# Designing a minibinder against the toxin MazF

The target is the toxin MazF from the Terrabacteria group.

Target sequence: MSRAVLDQGDIVWINFDPQKGHEQKGRRPAVVLSNADANRLLNTRAILCPISNTDKGIPTQPKLDGRTKTQGVVLCDQVRTVDIVARKAEFIEVMPRDILLEVSDIVYSFIEPL

Starting binder: QSRRFRELRASFERVLRDGRMDRQLGLFFALEFRQLAAGEDPDFEYDDEARALERRIRAAYRAALRS

The two are predicted to dock like this:
Amino acid sequence: MSRAVLDQGDIVWINFDPQKGHEQKGRRPAVVLSNADANRLLNTRAILCPISNTDKGIPTQPKLDGRTKTQGVVLCDQVRTVDIVARKAEFIEVMPRDILLEVSDIVYSFIEPL
Amino acid sequence: QSRRFRELRASFERVLRDGRMDRQLGLFFALEFRQLAAGEDPDFEYDDEARALERRIRAAYRAALRS
Repeated sequence: MSRAVLDQGDIVWINFDPQKGHEQKGRRPAVVLSNADANRLLNTRAILCPISNTDKGIPTQPKLDGRTKTQGVVLCDQVRTVDIVARKAEFIEVMPRDILLEVSDIVYSFIEPL
Repeated sequence: QSRRFRELRASFERVLRDGRMDRQLGLFFALEFRQLAAGEDPDFEYDDEARALERRIRAAYRAALRS
């Protein structure tokens, strides 16, 4: 299913910078955390967390289950903004809401000022 | 300052001017600034102008969280 504007919970393929990838190298799955309204305001930039098939059992890396084709853990500690057009983001599927809420809570706990 | 810094500041000022700042946009601007400060843009300099934007982003984010 294609989308004109990505929305929070969308799992996408995205091309991370392979030379000096700040978090992950190459083409990887990632989940969008910024909603469609924010993404429209910010043109081609969105908030993403990479998804990795290496599961280290860390509490800040929630695991996807059988409800998605995408497998692995969400790397909440590697949250970042990216240019989703320049990095050729391609929609895969929607993350289940319960996992998305867990990811979102963890990400905000890393960043929000008290 | 770098082009990416100027674009970030312009976007931030536009969001504030339009009354659109919220929790998600606060997260976005905090992450964008963190990435500039971490060296994603080699033209970025962490000068007084950058420190001022950093403080404004944090203040606006705190205000949005209280709403």

All structures here are computed, so read every effect on binding as a prediction rather than a measurement.

## Mutant 1

The binder's glutamine 24 changes to valine and phenylalanine 28 to tyrosine. Gln24 touches the target's Ser34 and hydrogen-bonds to Asn35, while Phe28 lies against Leu42, Arg45, Ile47 and Thr81. Carrying both changes, the binder is predicted to bind better than the starting design.

Val24 keeps only Ser34. Tyr28 retains the ring's contacts and adds a hydrogen bond to Arg45, and the binder's Tyr61 gains one to the Ile111 backbone. Either change could be responsible. This mutant becomes the parent sequence, which is replaced only when a mutant improves on it.

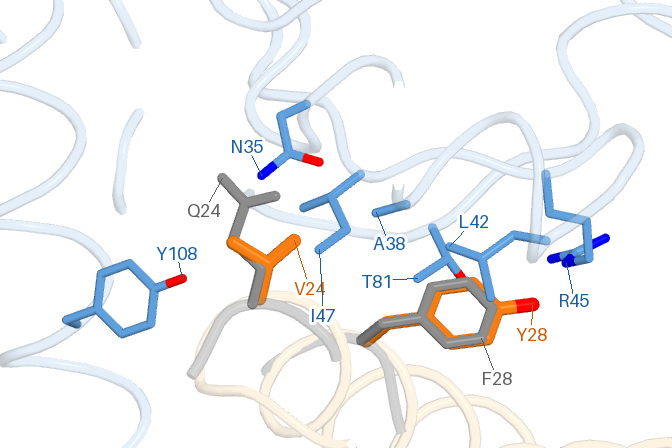
Glutamine 24 to valine and phenylalanine 28 to tyrosine, with old side chains gray, new ones orange, and target residues such as Asn35 and Arg45 blue. In every panel, a dashed line is a polar contact in that particular model; the text counts only contacts that most of the models share.

## Mutant 2

Leucine 36, which has no steady target contact, changes to methionine, and tyrosine 61 to phenylalanine. Besides its hydrogen bond, Tyr61 touches the target's Tyr108, Ile111 and Pro113. There is reason to expect that binding is neither stronger nor weaker.

Met36 stays clear of the target. Phe61 loses the hydrogen bond and Pro113 but keeps Tyr108 and Ile111, suggesting that the ring matters more than its hydroxyl.

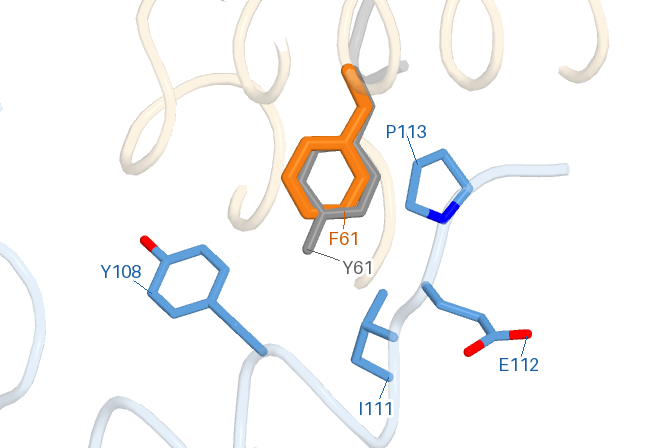
Tyrosine 61 to phenylalanine, beside the target's Tyr108, Ile111 and Pro113.

## Mutant 3

Arginine 23 changes to isoleucine and tyrosine 61 to valine. Both original residues rest on the target's Tyr108. If these changes go ahead, the parent sequence is predicted to be much the better binder.

Ile23 still reaches Tyr108, but Val61 only grazes Ile111. Valine is probably too short to replace the ring, though position 23 may contribute.

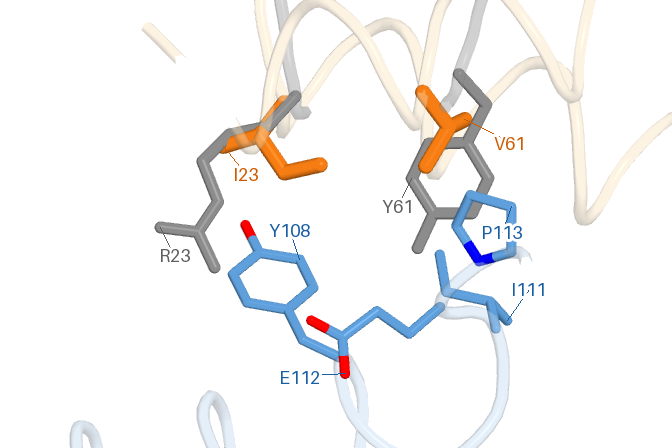
Tyrosine 61 to valine and arginine 23 to isoleucine, near the target's Tyr108 and Ile111.

## Mutant 4

Leucine 27 changes to asparagine and alanine 30 to leucine. Leu27 sits among the target's Ile47, Tyr108 and Ile111, and Ala30 brushes Ile111. With this pair, the binder is expected to bind far worse than the parent sequence.

The model cannot place the mutant reliably. A polar amide plausibly suits this hydrophobic patch poorly, and Leu30 may crowd it.

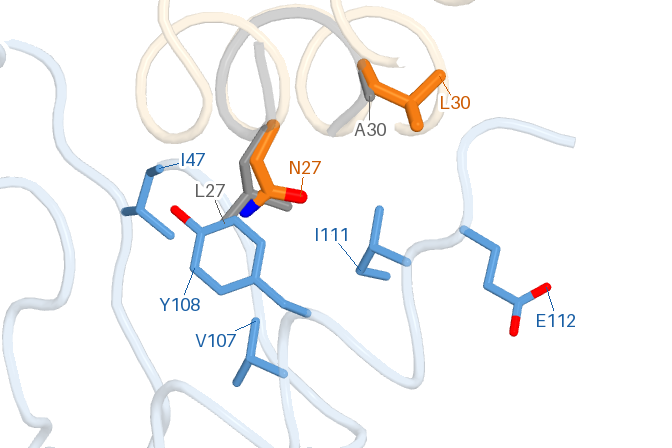
Leucine 27 to asparagine and alanine 30 to leucine, overlaid on the parent's pose near the target's Ile47 and Ile111.

## Mutant 5

Valine 24, on the target's Ser34, changes to threonine, and alanine 30, at the edge of Ile111, to valine. We can expect binding to be essentially unchanged.

Thr24, shaped much like valine, keeps Ser34. Val30 meets Ile111 more fully, with no evident net benefit in this pairing.

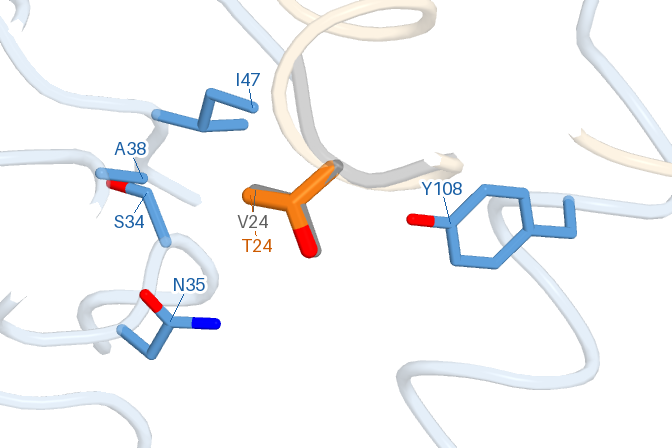
Valine 24 to threonine, near the target's Ser34 and Asn35.

## Mutant 6

Valine 24, beside the target's Ser34, again changes to threonine, while tyrosine 28, hydrogen-bonded to the target's Arg45, reverts to phenylalanine. If both changes are made, the parent sequence is predicted to be matched.

Thr24 keeps Ser34, and Phe28 preserves the ring's packing. The lost hydrogen bond seems dispensable, although a new one from the binder's Arg14 to the Leu41 backbone may compensate.

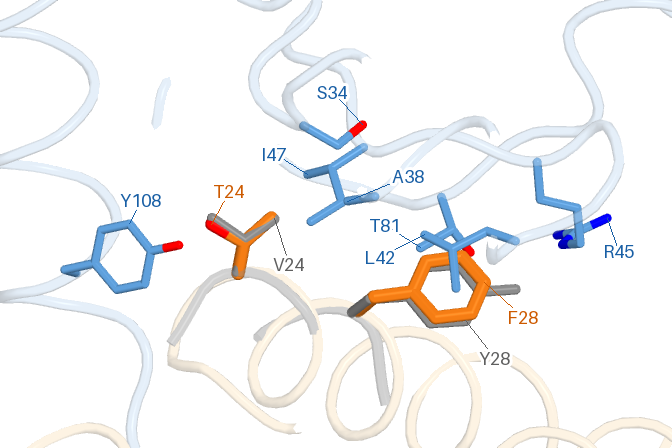
Tyrosine 28 to phenylalanine and valine 24 to threonine, with the target's Ser34, Leu42 and Arg45.

## Mutant 7

Leucine 31 changes to glutamine and glutamate 32 to arginine. Leu31 touches the target's Ile47, Val79, Arg80, Thr81 and Ile111; Glu32 forms a salt bridge with Arg45 and a hydrogen bond with Thr81. So altered, the binder is predicted to bind far worse.

No trustworthy pose emerges. Gln31 would bring polarity to a largely nonpolar site, and Arg32 would face a like charge, so either could be harmful.

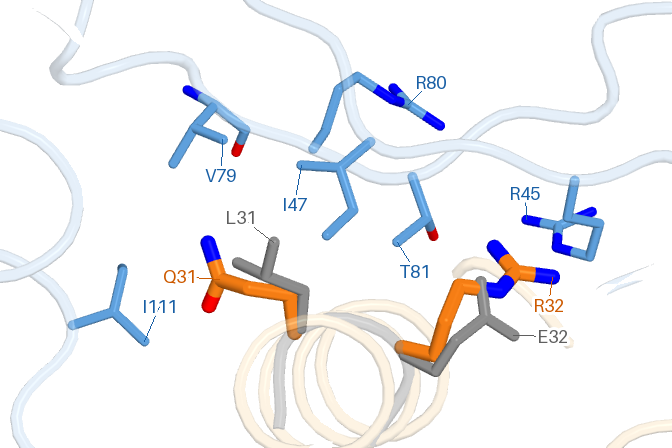
Leucine 31 to glutamine and glutamate 32 to arginine, overlaid on the parent's pose by the target's Arg45, Val79 and Thr81.

## Mutant 8

Leucines 25 and 65 both change to phenylalanine. Leu25 contacts the target's Ala38 and Leu42, and Leu65 its Tyr108 and Pro113. There is reason to expect much weaker binding.

Phe25 adds Leu41, while Phe65 trades Pro113 for Glu112. The binder's Arg20 loses Leu41 and Tyr61 loses its hydrogen bond, so the bulkier rings may disturb their neighbors.

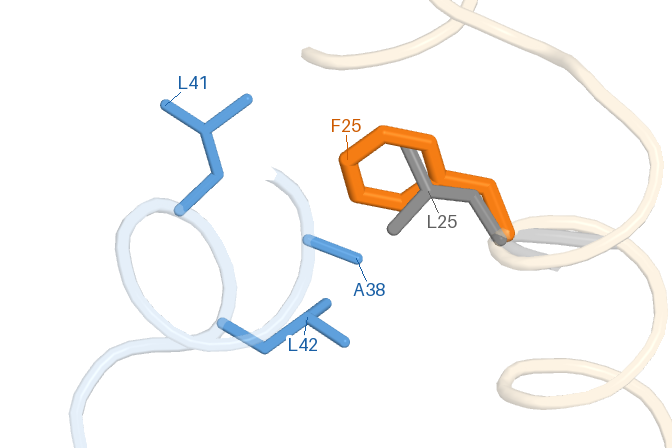
Leucine 25 to phenylalanine, beside the target's Ala38, Leu41 and Leu42.

## Mutant 9

Arginine 14, which grazes the target's Leu41, and tyrosine 28, which spans Leu42, Arg45, Ile47 and Thr81, both change to valine. Should this go ahead, the parent sequence is predicted to bind far better than the mutant.

Val14 has no steady contact, and Val28 reaches only Leu42 and Ile47. Since phenylalanine is tolerated at 28, losing the ring is a likely cause.

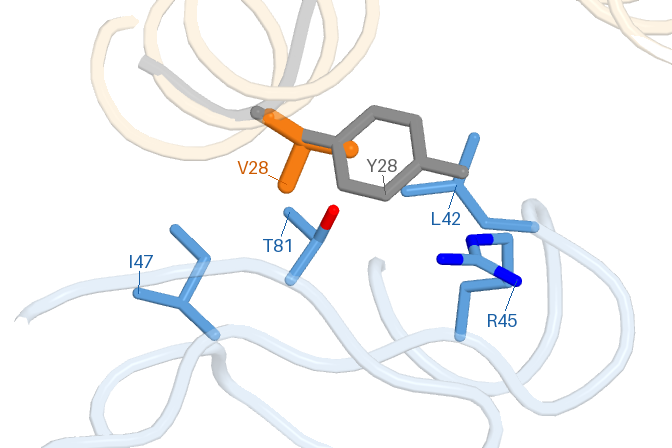
Tyrosine 28 to valine, with the target's Leu42, Arg45, Ile47 and Thr81.

## Mutant 10

Leucine 25, on the target's Ala38 and Leu42, changes to phenylalanine, and leucine 27, on Ile47, Tyr108 and Ile111, to methionine. Carrying these, the binder is expected to bind worse than the parent sequence.

Phe25 adds Leu41 and Met27 adds Val107, but the binder's Tyr61 loses Tyr108 and its hydrogen bond. Both mutants containing Phe25 fall short, hinting that it fits poorly.

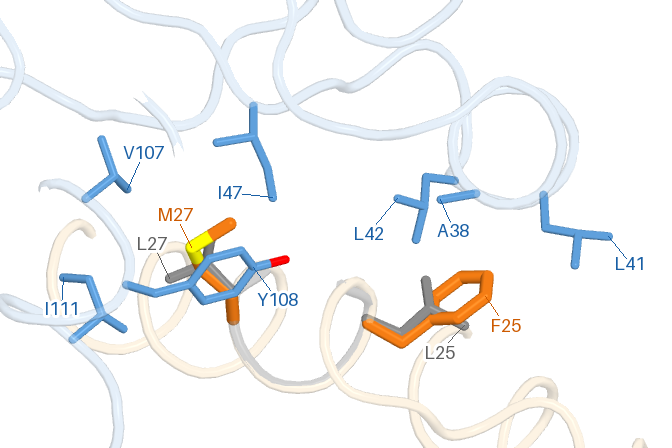
Leucine 27 to methionine and leucine 25 to phenylalanine, near the target's Leu41, Leu42 and Val107.

## Mutant 11

Arginine 23 changes to phenylalanine and tyrosine 61 to tryptophan, replacing two contacts with the target's Tyr108. We can expect this to make binding much weaker.

Phe23 touches Tyr108 and Ile111, but Trp61 keeps only Ile111. The binder's Leu27 loses Tyr108 and Leu31 loses Ile111, suggesting that two large rings overcrowd the area.

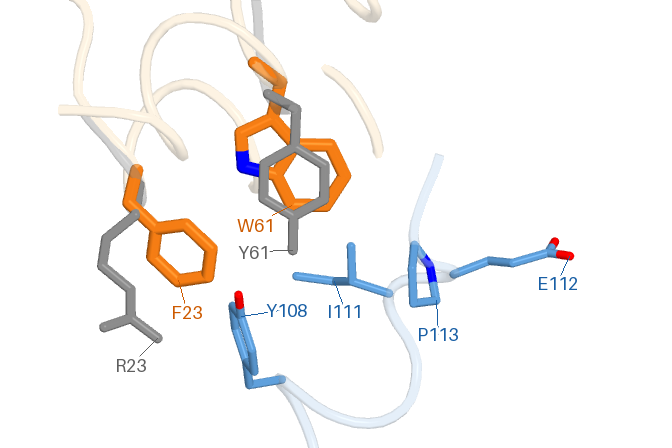
Tyrosine 61 to tryptophan and arginine 23 to phenylalanine, by the target's Tyr108 and Ile111.

## Mutant 12

Glutamate 32, paired with the target's Arg45, changes to glutamine. Arginine 58, which skims the target's Pro113 and Leu114, changes to leucine. With both in place, the parent sequence is predicted to remain the better binder by far.

Gln32 hydrogen-bonds to Arg45 and Thr81 but cannot form a salt bridge, and Leu58 just reaches Pro113. The missing negative charge is the likelier explanation.

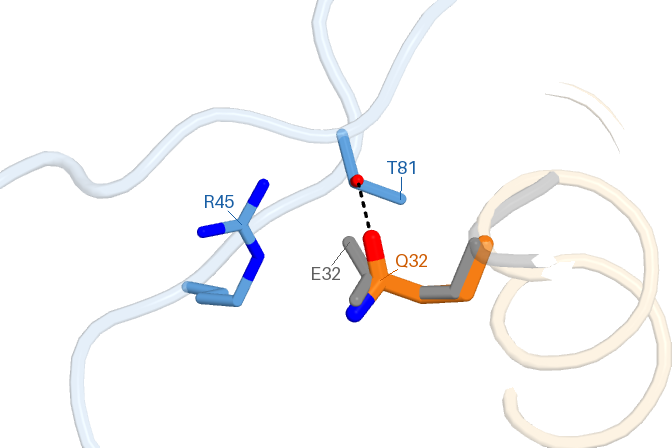
Glutamate 32 to glutamine, facing the target's Arg45 and Thr81.

## Mutant 13

Serine 11, without steady target contact, changes to threonine, and alanine 30, lightly touching the target's Ile111, to valine. With this pair, the binder is predicted to bind better than the parent sequence.

Thr11 brushes Leu41 and Leu42, Val30 rests on Ile111, and the binder's Val15 now meets Leu41, though Leu31 loses Ile47 and Thr81. Modest extra packing may explain the gain, but Val30 brought none alongside Thr24, so it cannot simply take the credit. This mutant becomes the parent sequence.

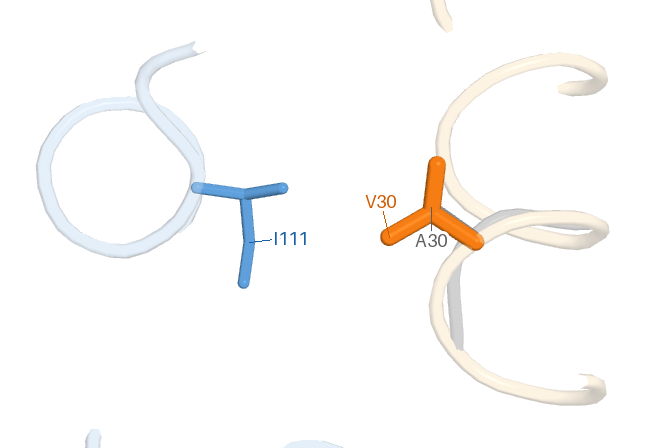
Alanine 30 to valine, beside the target's Ile111.

## Mutant 14

Arginine 34, which grazes the target's Ile111, changes to alanine, and leucine 65, on Tyr108 and Pro113, to isoleucine. There is reason to expect weaker binding.

Ala34 has no steady contact, and Ile65 exchanges Tyr108 for Glu112. The binder's Val30 loses Ile111 and Arg62 loses Pro113, so packing along the target's C-terminal stretch probably loosens.

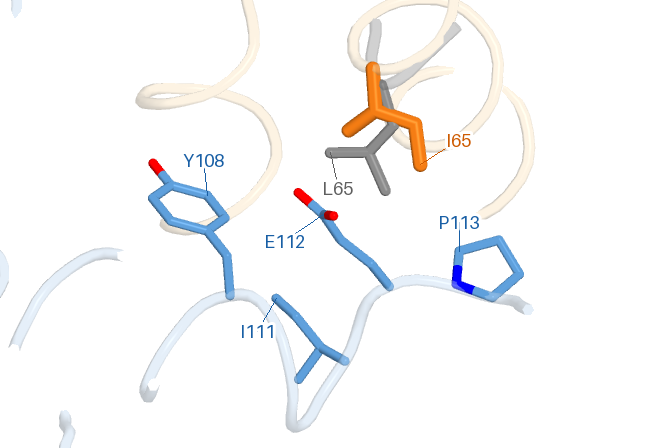
Leucine 65 to isoleucine, near the target's Tyr108, Glu112 and Pro113.

## Mutant 15

Arginine 23, on the target's Tyr108, changes to phenylalanine, and glutamine 35 to leucine. Gln35 lies against the target's Arg80 and hydrogen-bonds to both the backbone and side chain of Thr81. If these go ahead, the parent sequence is predicted to be far superior.

The mutant's placement is uncertain. Leucine cannot supply those hydrogen bonds, but Phe23 also appears in mutant 11 and may share the blame.

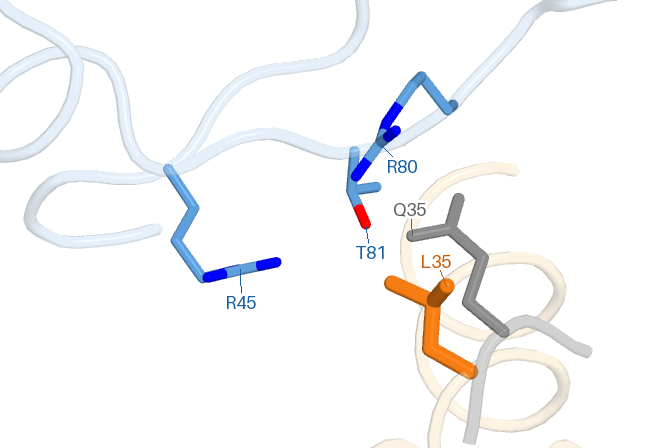
Glutamine 35 to leucine, by the target's Arg80 and Thr81.

## Mutant 16

Threonine 11, at the edge of the target's Leu41 and Leu42, changes to methionine, and glutamate 32, bonded to Arg45 and Thr81, to isoleucine. Carrying these, the binder is expected to bind far worse.

Met11 rests on Leu42 and Ile32 on Arg45, but Glu32's polar interactions vanish, as does the hydrogen bond from the binder's Tyr28. Again, Arg45 appears to need an acidic partner.

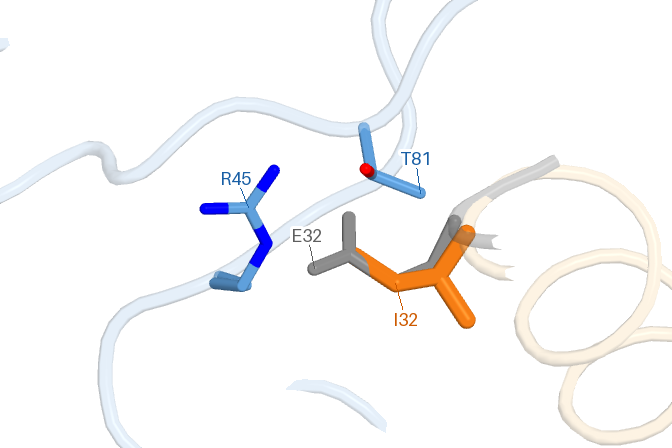
Glutamate 32 to isoleucine, facing the target's Arg45 and Thr81.

## Mutant 17

Leucine 31, on the target's Val79 and Ile111, changes to isoleucine, and glutamine 35, hydrogen-bonded to Thr81, to lysine. We can expect much weaker binding.

The model finds no dependable pose. Isoleucine branches nearer the backbone and may fit badly, while lysine cannot accept a hydrogen bond and would bring positive charge near the target's Arg80.

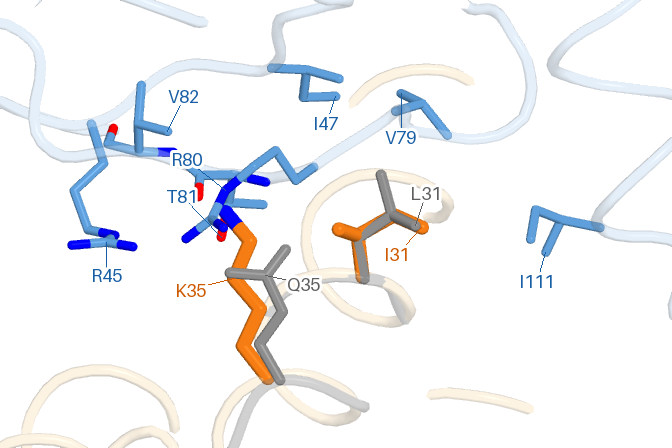
Leucine 31 to isoleucine and glutamine 35 to lysine, overlaid on the parent's pose near the target's Val79, Arg80 and Thr81.

## Mutant 18

Arginine 14 changes to tryptophan and arginine 34 to methionine. They only skim the target's Leu41 and Ile111, respectively. If both are replaced, the parent sequence is predicted to be much the better binder.

Neither new residue holds a target contact. The binder shifts, and its Tyr28 and Tyr61 lose their hydrogen bonds. The arginines' slight contacts do not explain so large an effect.

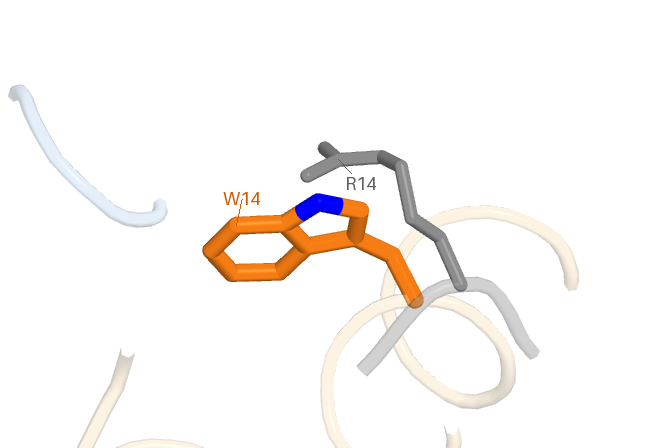
Arginine 14 to tryptophan, with the parent overlaid on the mutant's pose and no target residue near enough to draw.

## What MazF wants from a binder

The best design is mutant 13, carrying Thr11, Val24, Tyr28 and Val30. It has a confidently modeled interface and is predicted to bind far better than the starting design.

Final binder: QSRRFRELRATFERVLRDGRMDRVLGLYFVLEFRQLAAGEDPDFEYDDEARALERRIRAAYRAALRS

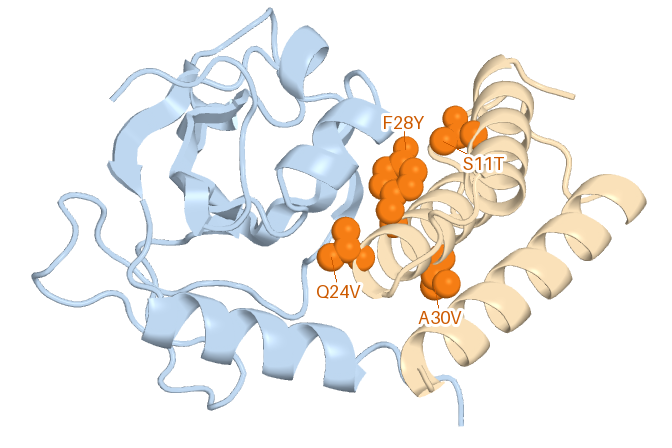
The final complex, with the target pale blue, the binder pale orange and the changed side chains as orange spheres.

Because changes come in pairs, preferences at single positions remain inferences. The binder's second helix carries most of the interface. There, the predictions favor leucines at 25, 27 and 31 against the target's hydrophobic surface, tyrosine or phenylalanine at 28, and small side chains such as valine at 24 and 30. They also favor Glu32 opposite the target's Arg45 and Gln35 bonded to its Thr81. On the third helix, they favor tyrosine or phenylalanine at 61 and leucine at 65, near the target's Tyr108.

They disfavor polar residues at binder positions 27 and 31, valine at 28 or 61, loss of the charge at 32, and extra bulk at 25, 61 or 65. Every mutant replacing the binder's Arg14, Arg23 or Arg34 is also predicted to bind worse, so these are safest left in place.